User: The target is an IPExxxVDY family protein from Cytophagales, possibly a single domain of it, and the binder is a 93-residue helical miniprotein.

Target sequence: MQQGKIRVAATIDNDGDCRLFLKVSKLDVKAECAFWGHPDQFKDYADALKSFPRSLSDCVVTELGEEQRGSCQPYLLLKASCYDDMGHTVLQVITNNNLPLPYAQRLEFCIEAEAASLNQLGVLLAHWDIEQTPEVVWEARIS

Starting binder: MKELKELIRKAKIKMKALKEQQKLVEKFIDKLDEDQKEFLSELYARRKKLVKLMKEIEKKDPKKLAKNPEEAKKYIEFLKKLFEEFDELIKKN

Predicted complex (target, then binder):
Amino acid sequence: MQQGKIRVAATIDNDGDCRLFLKVSKLDVKAECAFWGHPDQFKDYADALKSFPRSLSDCVVTELGEEQRGSCQPYLLLKASCYDDMGHTVLQVITNNNLPLPYAQRLEFCIEAEAASLNQLGVLLAHWDIEQTPEVVWEARIS
Amino acid sequence: MKELKELIRKAKIKMKALKEQQKLVEKFIDKLDEDQKEFLSELYARRKKLVKLMKEIEKKDPKKLAKNPEEAKKYIEFLKKLFEEFDELIKKN
Repeated sequence: MQQGKIRVAATIDNDGDCRLFLKVSKLDVKAECAFWGHPDQFKDYADALKSFPRSLSDCVVTELGEEQRGSCQPYLLLKASCYDDMGHTVLQVITNNNLPLPYAQRLEFCIEAEAASLNQLGVLLAHWDIEQTPEVVWEARIS
Repeated sequence: MKELKELIRKAKIKMKALKEQQKLVEKFIDKLDEDQKEFLSELYARRKKLVKLMKEIEKKDPKKLAKNPEEAKKYIEFLKKLFEEFDELIKKN
């Protein structure tokens, strides 16, 4: 049973800037956020994910926005790491809409995924040609 | 010139992000307290300054601007000061 999912959609405007739409979920926990960024926003993250984990202390992180109330964009953190000394892997997710009370929303959850599944996320993002394929879908695999 | 190009790129992103935030906030701004309304007012005033500065820079020929390092340095300083103002506003909030 797949319990974790990432969907990334993107459009490129006339200036060459990228509007990114992300949906990240685990069971009933769902986070949606949108950012202005660049077509190569995930390049370094994807390349690092393809060889993750290089060691038990390896950590592959991407962040979009800043986690600060009042910031003009939301915050997203996606962090792949090993969670035990046997090398089992996890994807940590943090989102914050950075809105004032009573509209504030912060979510933090983990998606369990085997290393090969996280490597595949890296492959998907690295090969993502936004103009040909406006959306990438990844579903976490535990085994 | 490389630094100015990077700041221009960051400025374009910030202008777009602030515009999207402004559209979202319009749906509930009348329900926010006065401190939040003042913060947002100051934030969007800085966006207007950023838009004016970017329009001025866009009128310049990049090749001529590259040959005038003092003018390019001036725009770098203006952009940096505006980014610092945004950071200070957000920090106070």

What is the site like?

Expert: The target's strands contribute Asp13, Asp17, Arg19, Trp36 and Gly37. Its loops add Asp15, His38, Pro39, the stretch from Gln68 to Gln73, and Leu99, Pro100, Pro102 and Tyr103. All structures and binding outcomes here are predicted from models, not measured.

User: Take Arg9 to Leu with Lys16 to Glu, in the binder's first helix. Arg9 hydrogen-bonds to target His38, while Lys16 forms salt bridges with Asp13, Asp15 and Asp17 and rests on Trp36. In the model, do these edits tighten or loosen the complex?

Expert: They loosen it greatly, leaving no reliable pose. Glutamate facing the target's aspartates probably causes repulsion, though this variant cannot separate the edits. The starting design remains the running best.

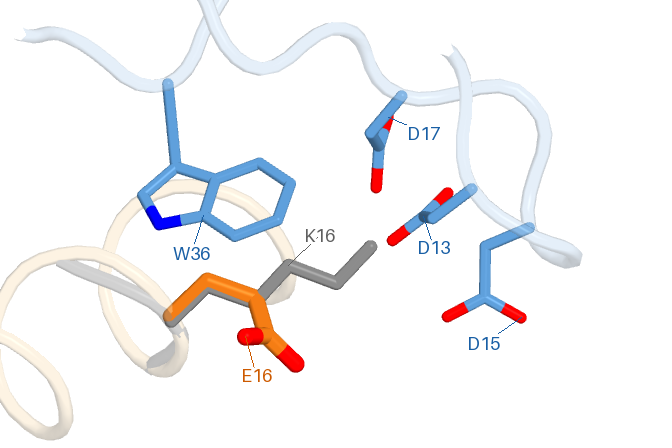
Lys16 to Glu, overlaid on the earlier pose near Asp13, Asp15, Asp17 and Trp36, with the old side chain gray, the new one orange and target residues blue. Throughout, dashed lines are the polar contacts of just the one model drawn; the discussion ignores those that don't recur across predictions.

User: In that helix, Phe28 lies against target Tyr103 and Ile29 has no lasting contact. Does the variant with Phe28 to Met and Ile29 to Lys hold on more tightly?

Expert: Seemingly yes, by prediction. Met28 reaches both Leu99 and Tyr103, while Lys29 makes no lasting contact. Flexible methionine may fit this greasy patch better, although either edit could contribute. Both carry forward into the running best.

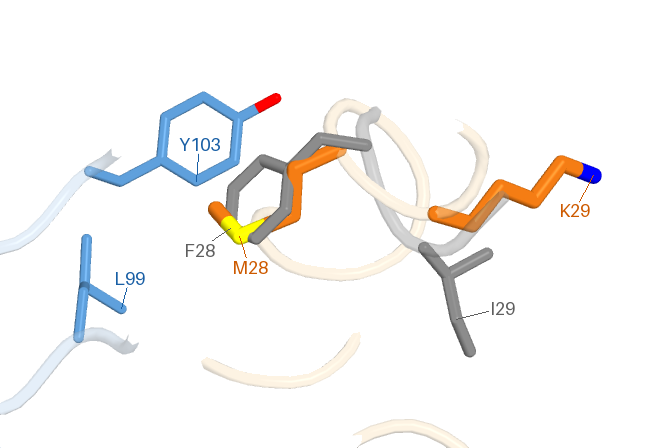
Phe28 to Met and Ile29 to Lys, with target Leu99 and Tyr103.

User: Lys14, also in the first helix, grazes target Cys72, and Leu32, in the following loop, rests on Pro100. Is Lys14 to Gln with Leu32 to Glu better, worse or the same as the running best?

Expert: Much worse, in the prediction. Gln14 settles against Cys72, but Glu32 leaves Pro100, and binder Gln21 and Asn93 lose hydrogen bonds to the target's Gly70 and Arg69 backbone. Replacing a nonpolar contact with a charge may contribute.

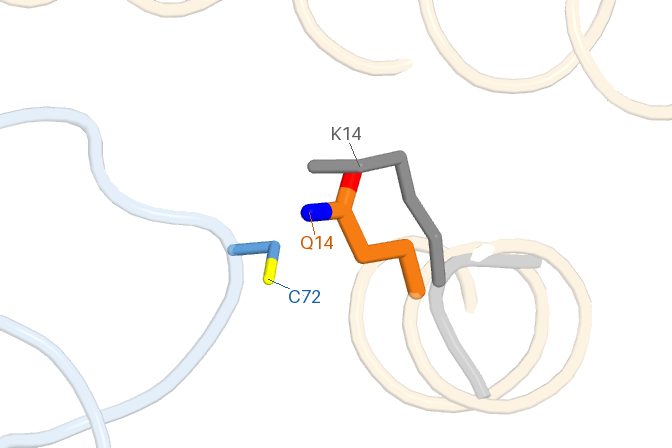
Lys14 to Gln, with target Cys72.

User: Leu40, in the second helix, has no steady contact with the target. Is Leu40 to Tyr likely to hurt the interaction?

Expert: No, it is predicted to help greatly, and it joins the running best. Tyr40 only brushes target Gly70 and Pro100, so the contacts don't explain the size of the gain.

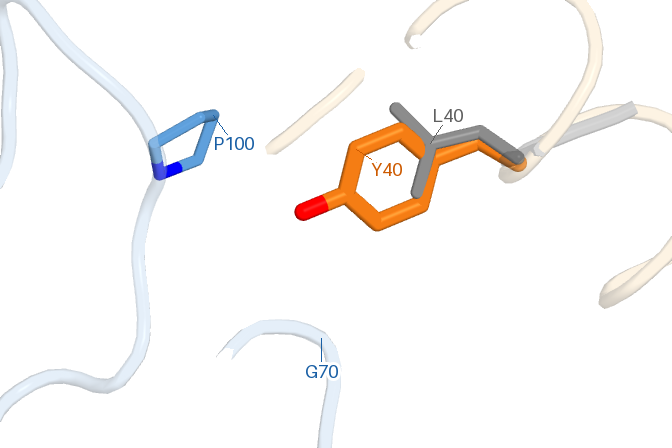
Leu40 to Tyr, with target Gly70 and Pro100.

User: In the first helix, Ala17 nestles against target Cys72 and Gln73, and Met28 against Leu99 and Tyr103. Do Ala17 to Leu and Met28 to Asn tighten or loosen the modelled complex?

Expert: They loosen it sharply, and no dependable pose emerges. Leucine may crowd a tight spot, and asparagine may suit the greasy patch poorly, but their effects cannot be separated.

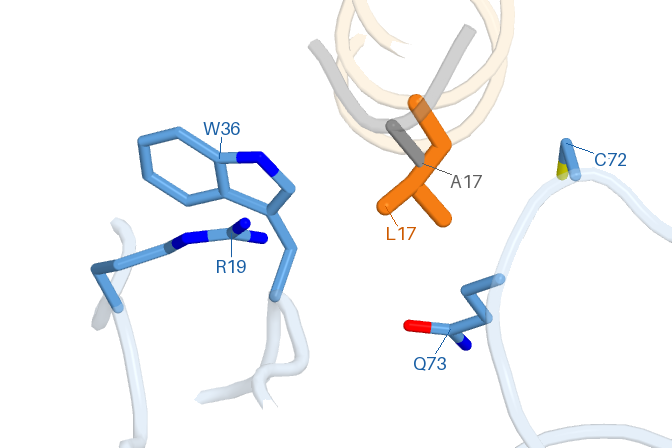
Ala17 to Leu, with target Arg19, Trp36, Cys72 and Gln73.

User: Gln21, in the first helix, hydrogen-bonds to the backbone of target Gly70 and Ser71. Does pairing Gln21 to Met with Lys14 to Gln, at the position grazing Cys72, give a firmer hold?

Expert: Seemingly not; the predicted grip loosens. Gln14 still only grazes Cys72, and Met21 lies against it without the backbone hydrogen bonds. Their loss is a plausible cause, though the edit isn't isolated.

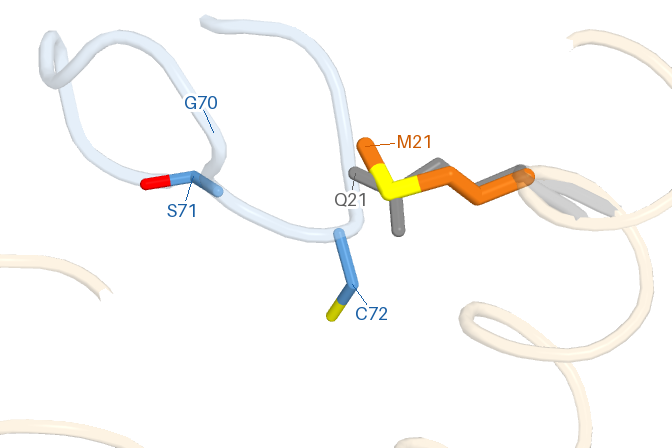
Gln21 to Met, with target Gly70, Ser71 and Cys72.

User: Ile90, in the fourth helix, touches target Gln68. Is Ile90 to Leu better, worse or the same?

Expert: About the same, as computed, so Ile90 stays. Leu90 touches Gln68, Gly70 and Ser71, and adds a backbone hydrogen bond to Gln68. Extra contacts need not mean stronger predicted binding.

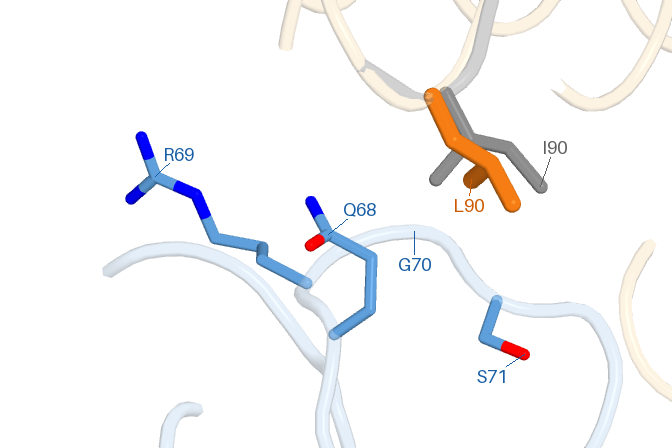
Ile90 to Leu, with target Gln68, Arg69, Gly70 and Ser71.

User: Is Gln21 to Tyr likely to hurt, given the glutamine's bonds to target Gly70 and Ser71?

Expert: Yes, the model says it hurts badly. Tyr21 presses on Gly70, Ser71, Cys72 and Leu99 and hydrogen-bonds to the Asn98 backbone. Those contacts apparently cannot replace the original hydrogen bonds.

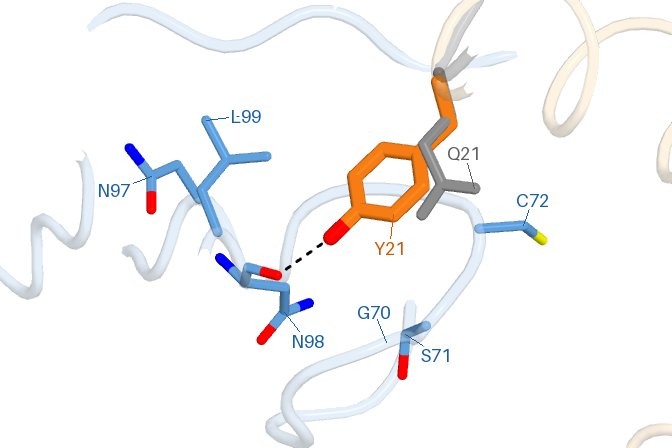
Tyr in place of Gln21, with target Gly70, Ser71, Cys72, Asn98 and Leu99.

User: Arg9 bonds to target His38, and Ile90 touches Gln68. Do Arg9 to Ala and Ile90 to Leu tighten or loosen the modelled complex?

Expert: Neither; it is about unchanged, and the running best stands. Ala9 loses His38, while Leu90 repeats its earlier contacts. Since Leu90 alone makes little difference, Arg9 looks dispensable, which casts more suspicion on Glu16 in the first variant.

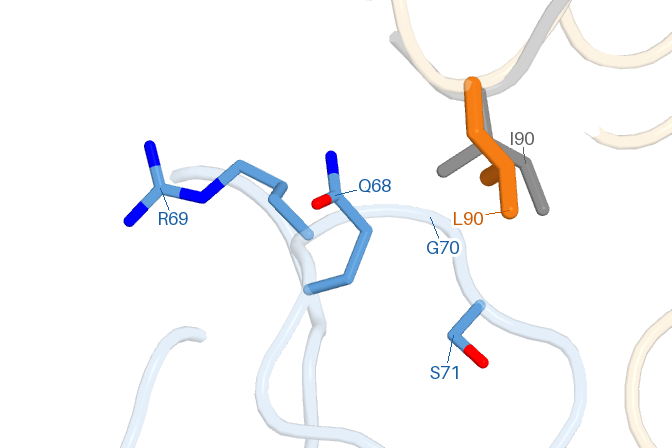
Ile90 to Leu, with target residues Gln68 through Ser71.

User: Met28 rests on target Leu99 and Tyr103, while Lys91, in the fourth helix, has no steady partner. Does Met28 to Glu with Lys91 to Arg hold on more tightly?

Expert: Seemingly not; the modelled grip is far looser. Glu28 touches and hydrogen-bonds to Tyr103 but loses Leu99, and Arg91 finds no partner. Binder Lys12 and Lys31 also lose target Asp15 and Pro102. A charge on the greasy patch is the likelier cause.

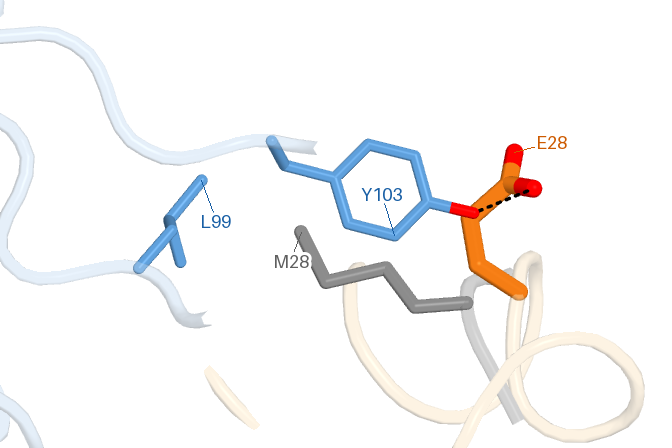
Met28 to Glu, with target Leu99 and Tyr103.

User: Glu20, in the first helix, forms a salt bridge with target Arg19, and Arg9 bonds to His38. Is Arg9 to Phe with Glu20 to Arg better, worse or the same?

Expert: Far worse, by prediction. Phe9 lies against His38 without a hydrogen bond, and Arg20 puts a positive charge beside Arg19. Since position 9 tolerates alanine, repulsion is the stronger suspect, though phenylalanine's bulk could also matter.

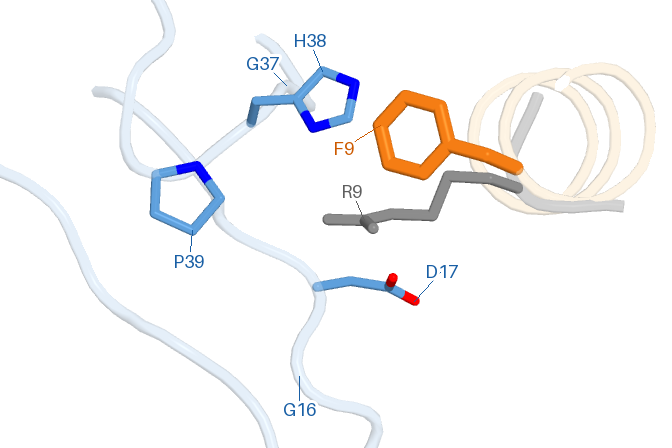
Arg9 to Phe, with target Asp17, Gly37, His38 and Pro39.

User: Is Gln21 to Glu, again at the contact with the target's Gly70 and Ser71 backbone, likely to hurt?

Expert: Yes, the predicted loss is large. Glu21 merely skims Gly70 and Cys72. Glutamate has nearly glutamine's shape but lacks its amide hydrogen donor, which this loop's backbone probably needs.

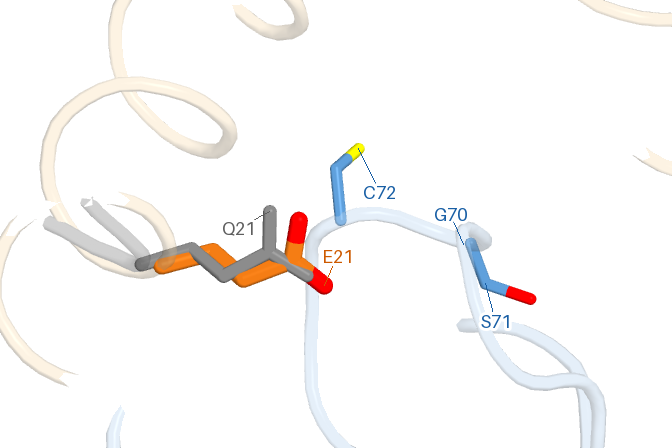
Gln21 to Glu, with target Gly70, Ser71 and Cys72.

User: What about Gln21 to Leu with Met28 to Trp, changing the partners of target Gly70 and Ser71 and of Leu99 and Tyr103? Does the modelled complex tighten or loosen?

Expert: It loosens markedly. Leu21 only brushes Ser71, Cys72 and Leu99, while Trp28 keeps methionine's partners. The missing backbone bonds fit the other results at position 21, so tryptophan's own effect is unclear.

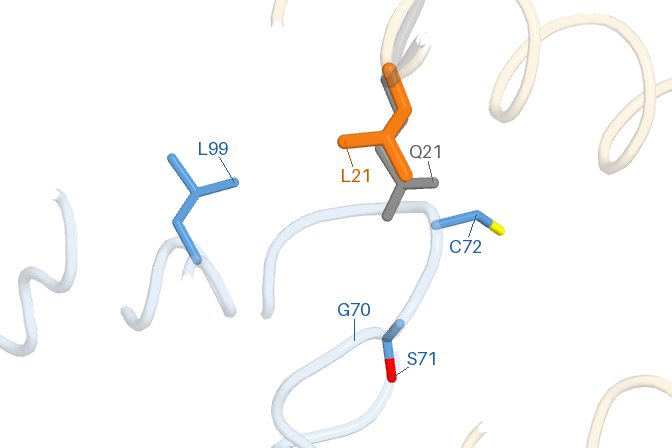
Gln21 to Leu, with target Gly70, Ser71, Cys72 and Leu99.

User: Lys16 pairs with target Asp13, Asp15 and Asp17 and rests on Trp36. Does the Lys16 to Asn variant hold on more tightly?

Expert: Seemingly not; its predicted grip weakens greatly. Asn16 keeps Trp36 and hydrogen-bonds to Asp17, but the salt bridges vanish, as does binder Lys12's bridge to Asp15. A short, neutral side chain apparently cannot satisfy this acidic cluster.

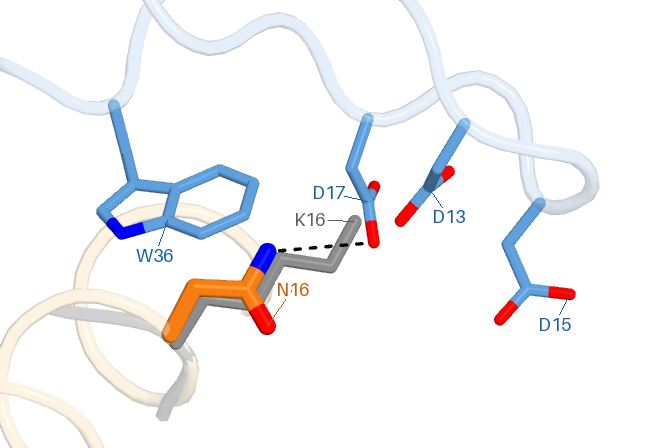
Lys16 to Asn, with target Asp13, Asp15, Asp17 and Trp36.

User: At that same contact with the aspartates and Trp36, is Lys16 to Ala better, worse or the same as the running best?

Expert: Much worse, as modelled. Ala16 still touches Trp36, but the salt bridges from positions 16 and 12 disappear. Together with the asparagine result, this suggests that the positive charge matters.

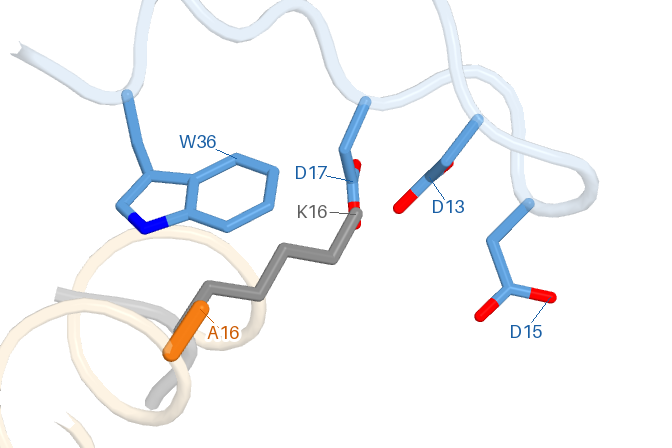
Lys16 to Ala, with target Asp13, Asp15, Asp17 and Trp36.

User: Binder Ala17 sits against target Cys72 and Gln73. Is Ala17 to Pro likely to hurt?

Expert: Yes, severely, according to the prediction. Pro17 keeps those partners and adds Trp36, but binder Lys12 loses its bridge to Asp15. Proline lacks the backbone hydrogen a helix uses and is bulkier than alanine, so it may distort the fit.

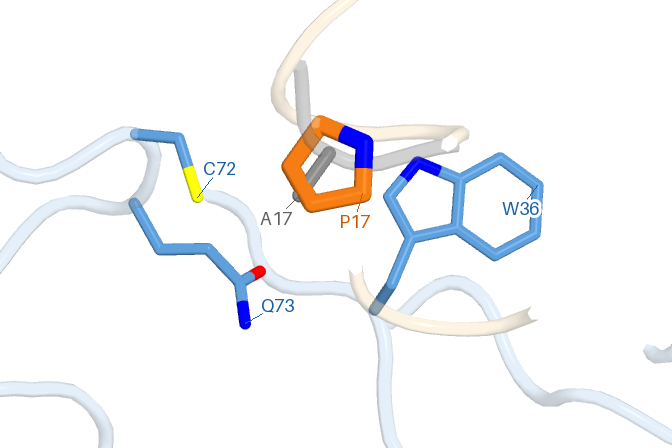
Ala17 to Pro, with target Trp36, Cys72 and Gln73.

User: Phe39, in the second helix, lies against target Gly70, and Lys91 has no steady partner. Do Phe39 to Ile and Lys91 to Ile tighten or loosen the modelled complex?

Expert: They loosen it substantially. Neither isoleucine keeps a lasting target contact. A flat ring may cover glycine's exposed backbone better than a shorter, branched side chain, although the edit at 91 could contribute.

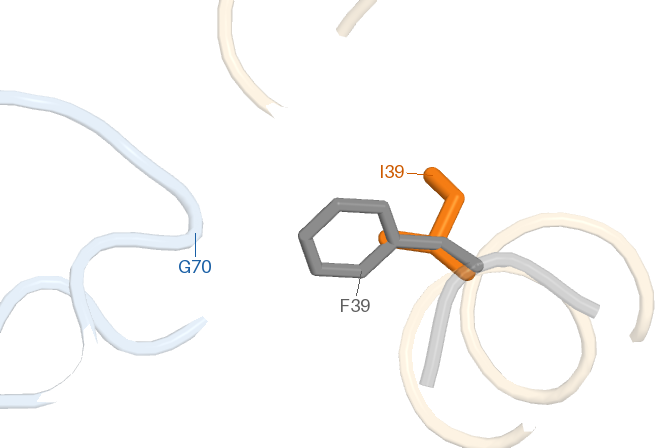
Phe39 to Ile, with target Gly70.

User: Which design is best overall, and what does this target want?

Expert: The best carries Phe28 to Met, Ile29 to Lys and Leu40 to Tyr. It is predicted to bind far better than the start, with a confidently modelled interface.

Final binder: MKELKELIRKAKIKMKALKEQQKLVEKMKDKLDEDQKEFYSELYARRKKLVKLMKEIEKKDPKKLAKNPEEAKKYIEFLKKLFEEFDELIKKN

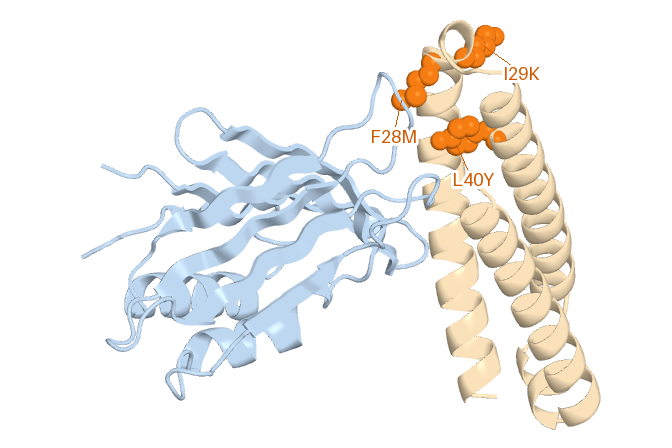
The final complex, with the target pale blue, the binder pale orange and side chains that differ from the start as orange spheres.

The predictions favor a first helix with positively charged Lys16 facing the target's aspartates, Gln21's amide bonding to the Gly70 and Ser71 backbone, and small, helix-friendly Ala17 against Cys72 and Gln73. They also favor Tyr40, for reasons the contacts leave open.

On the less certain evidence of paired edits, they favor acidic Glu20 opposite target Arg19, nonpolar Met28 on Leu99 and Tyr103, nonpolar Leu32 near Pro100, and aromatic Phe39 over Gly70. Binder positions 9 and 90 look more forgiving, accepting alanine and leucine respectively.

The predictions argue against placing like charges together, putting polar groups on the greasy patch, introducing proline or bulk at position 17, and trading the bonds of Lys16 or Gln21 for other contacts.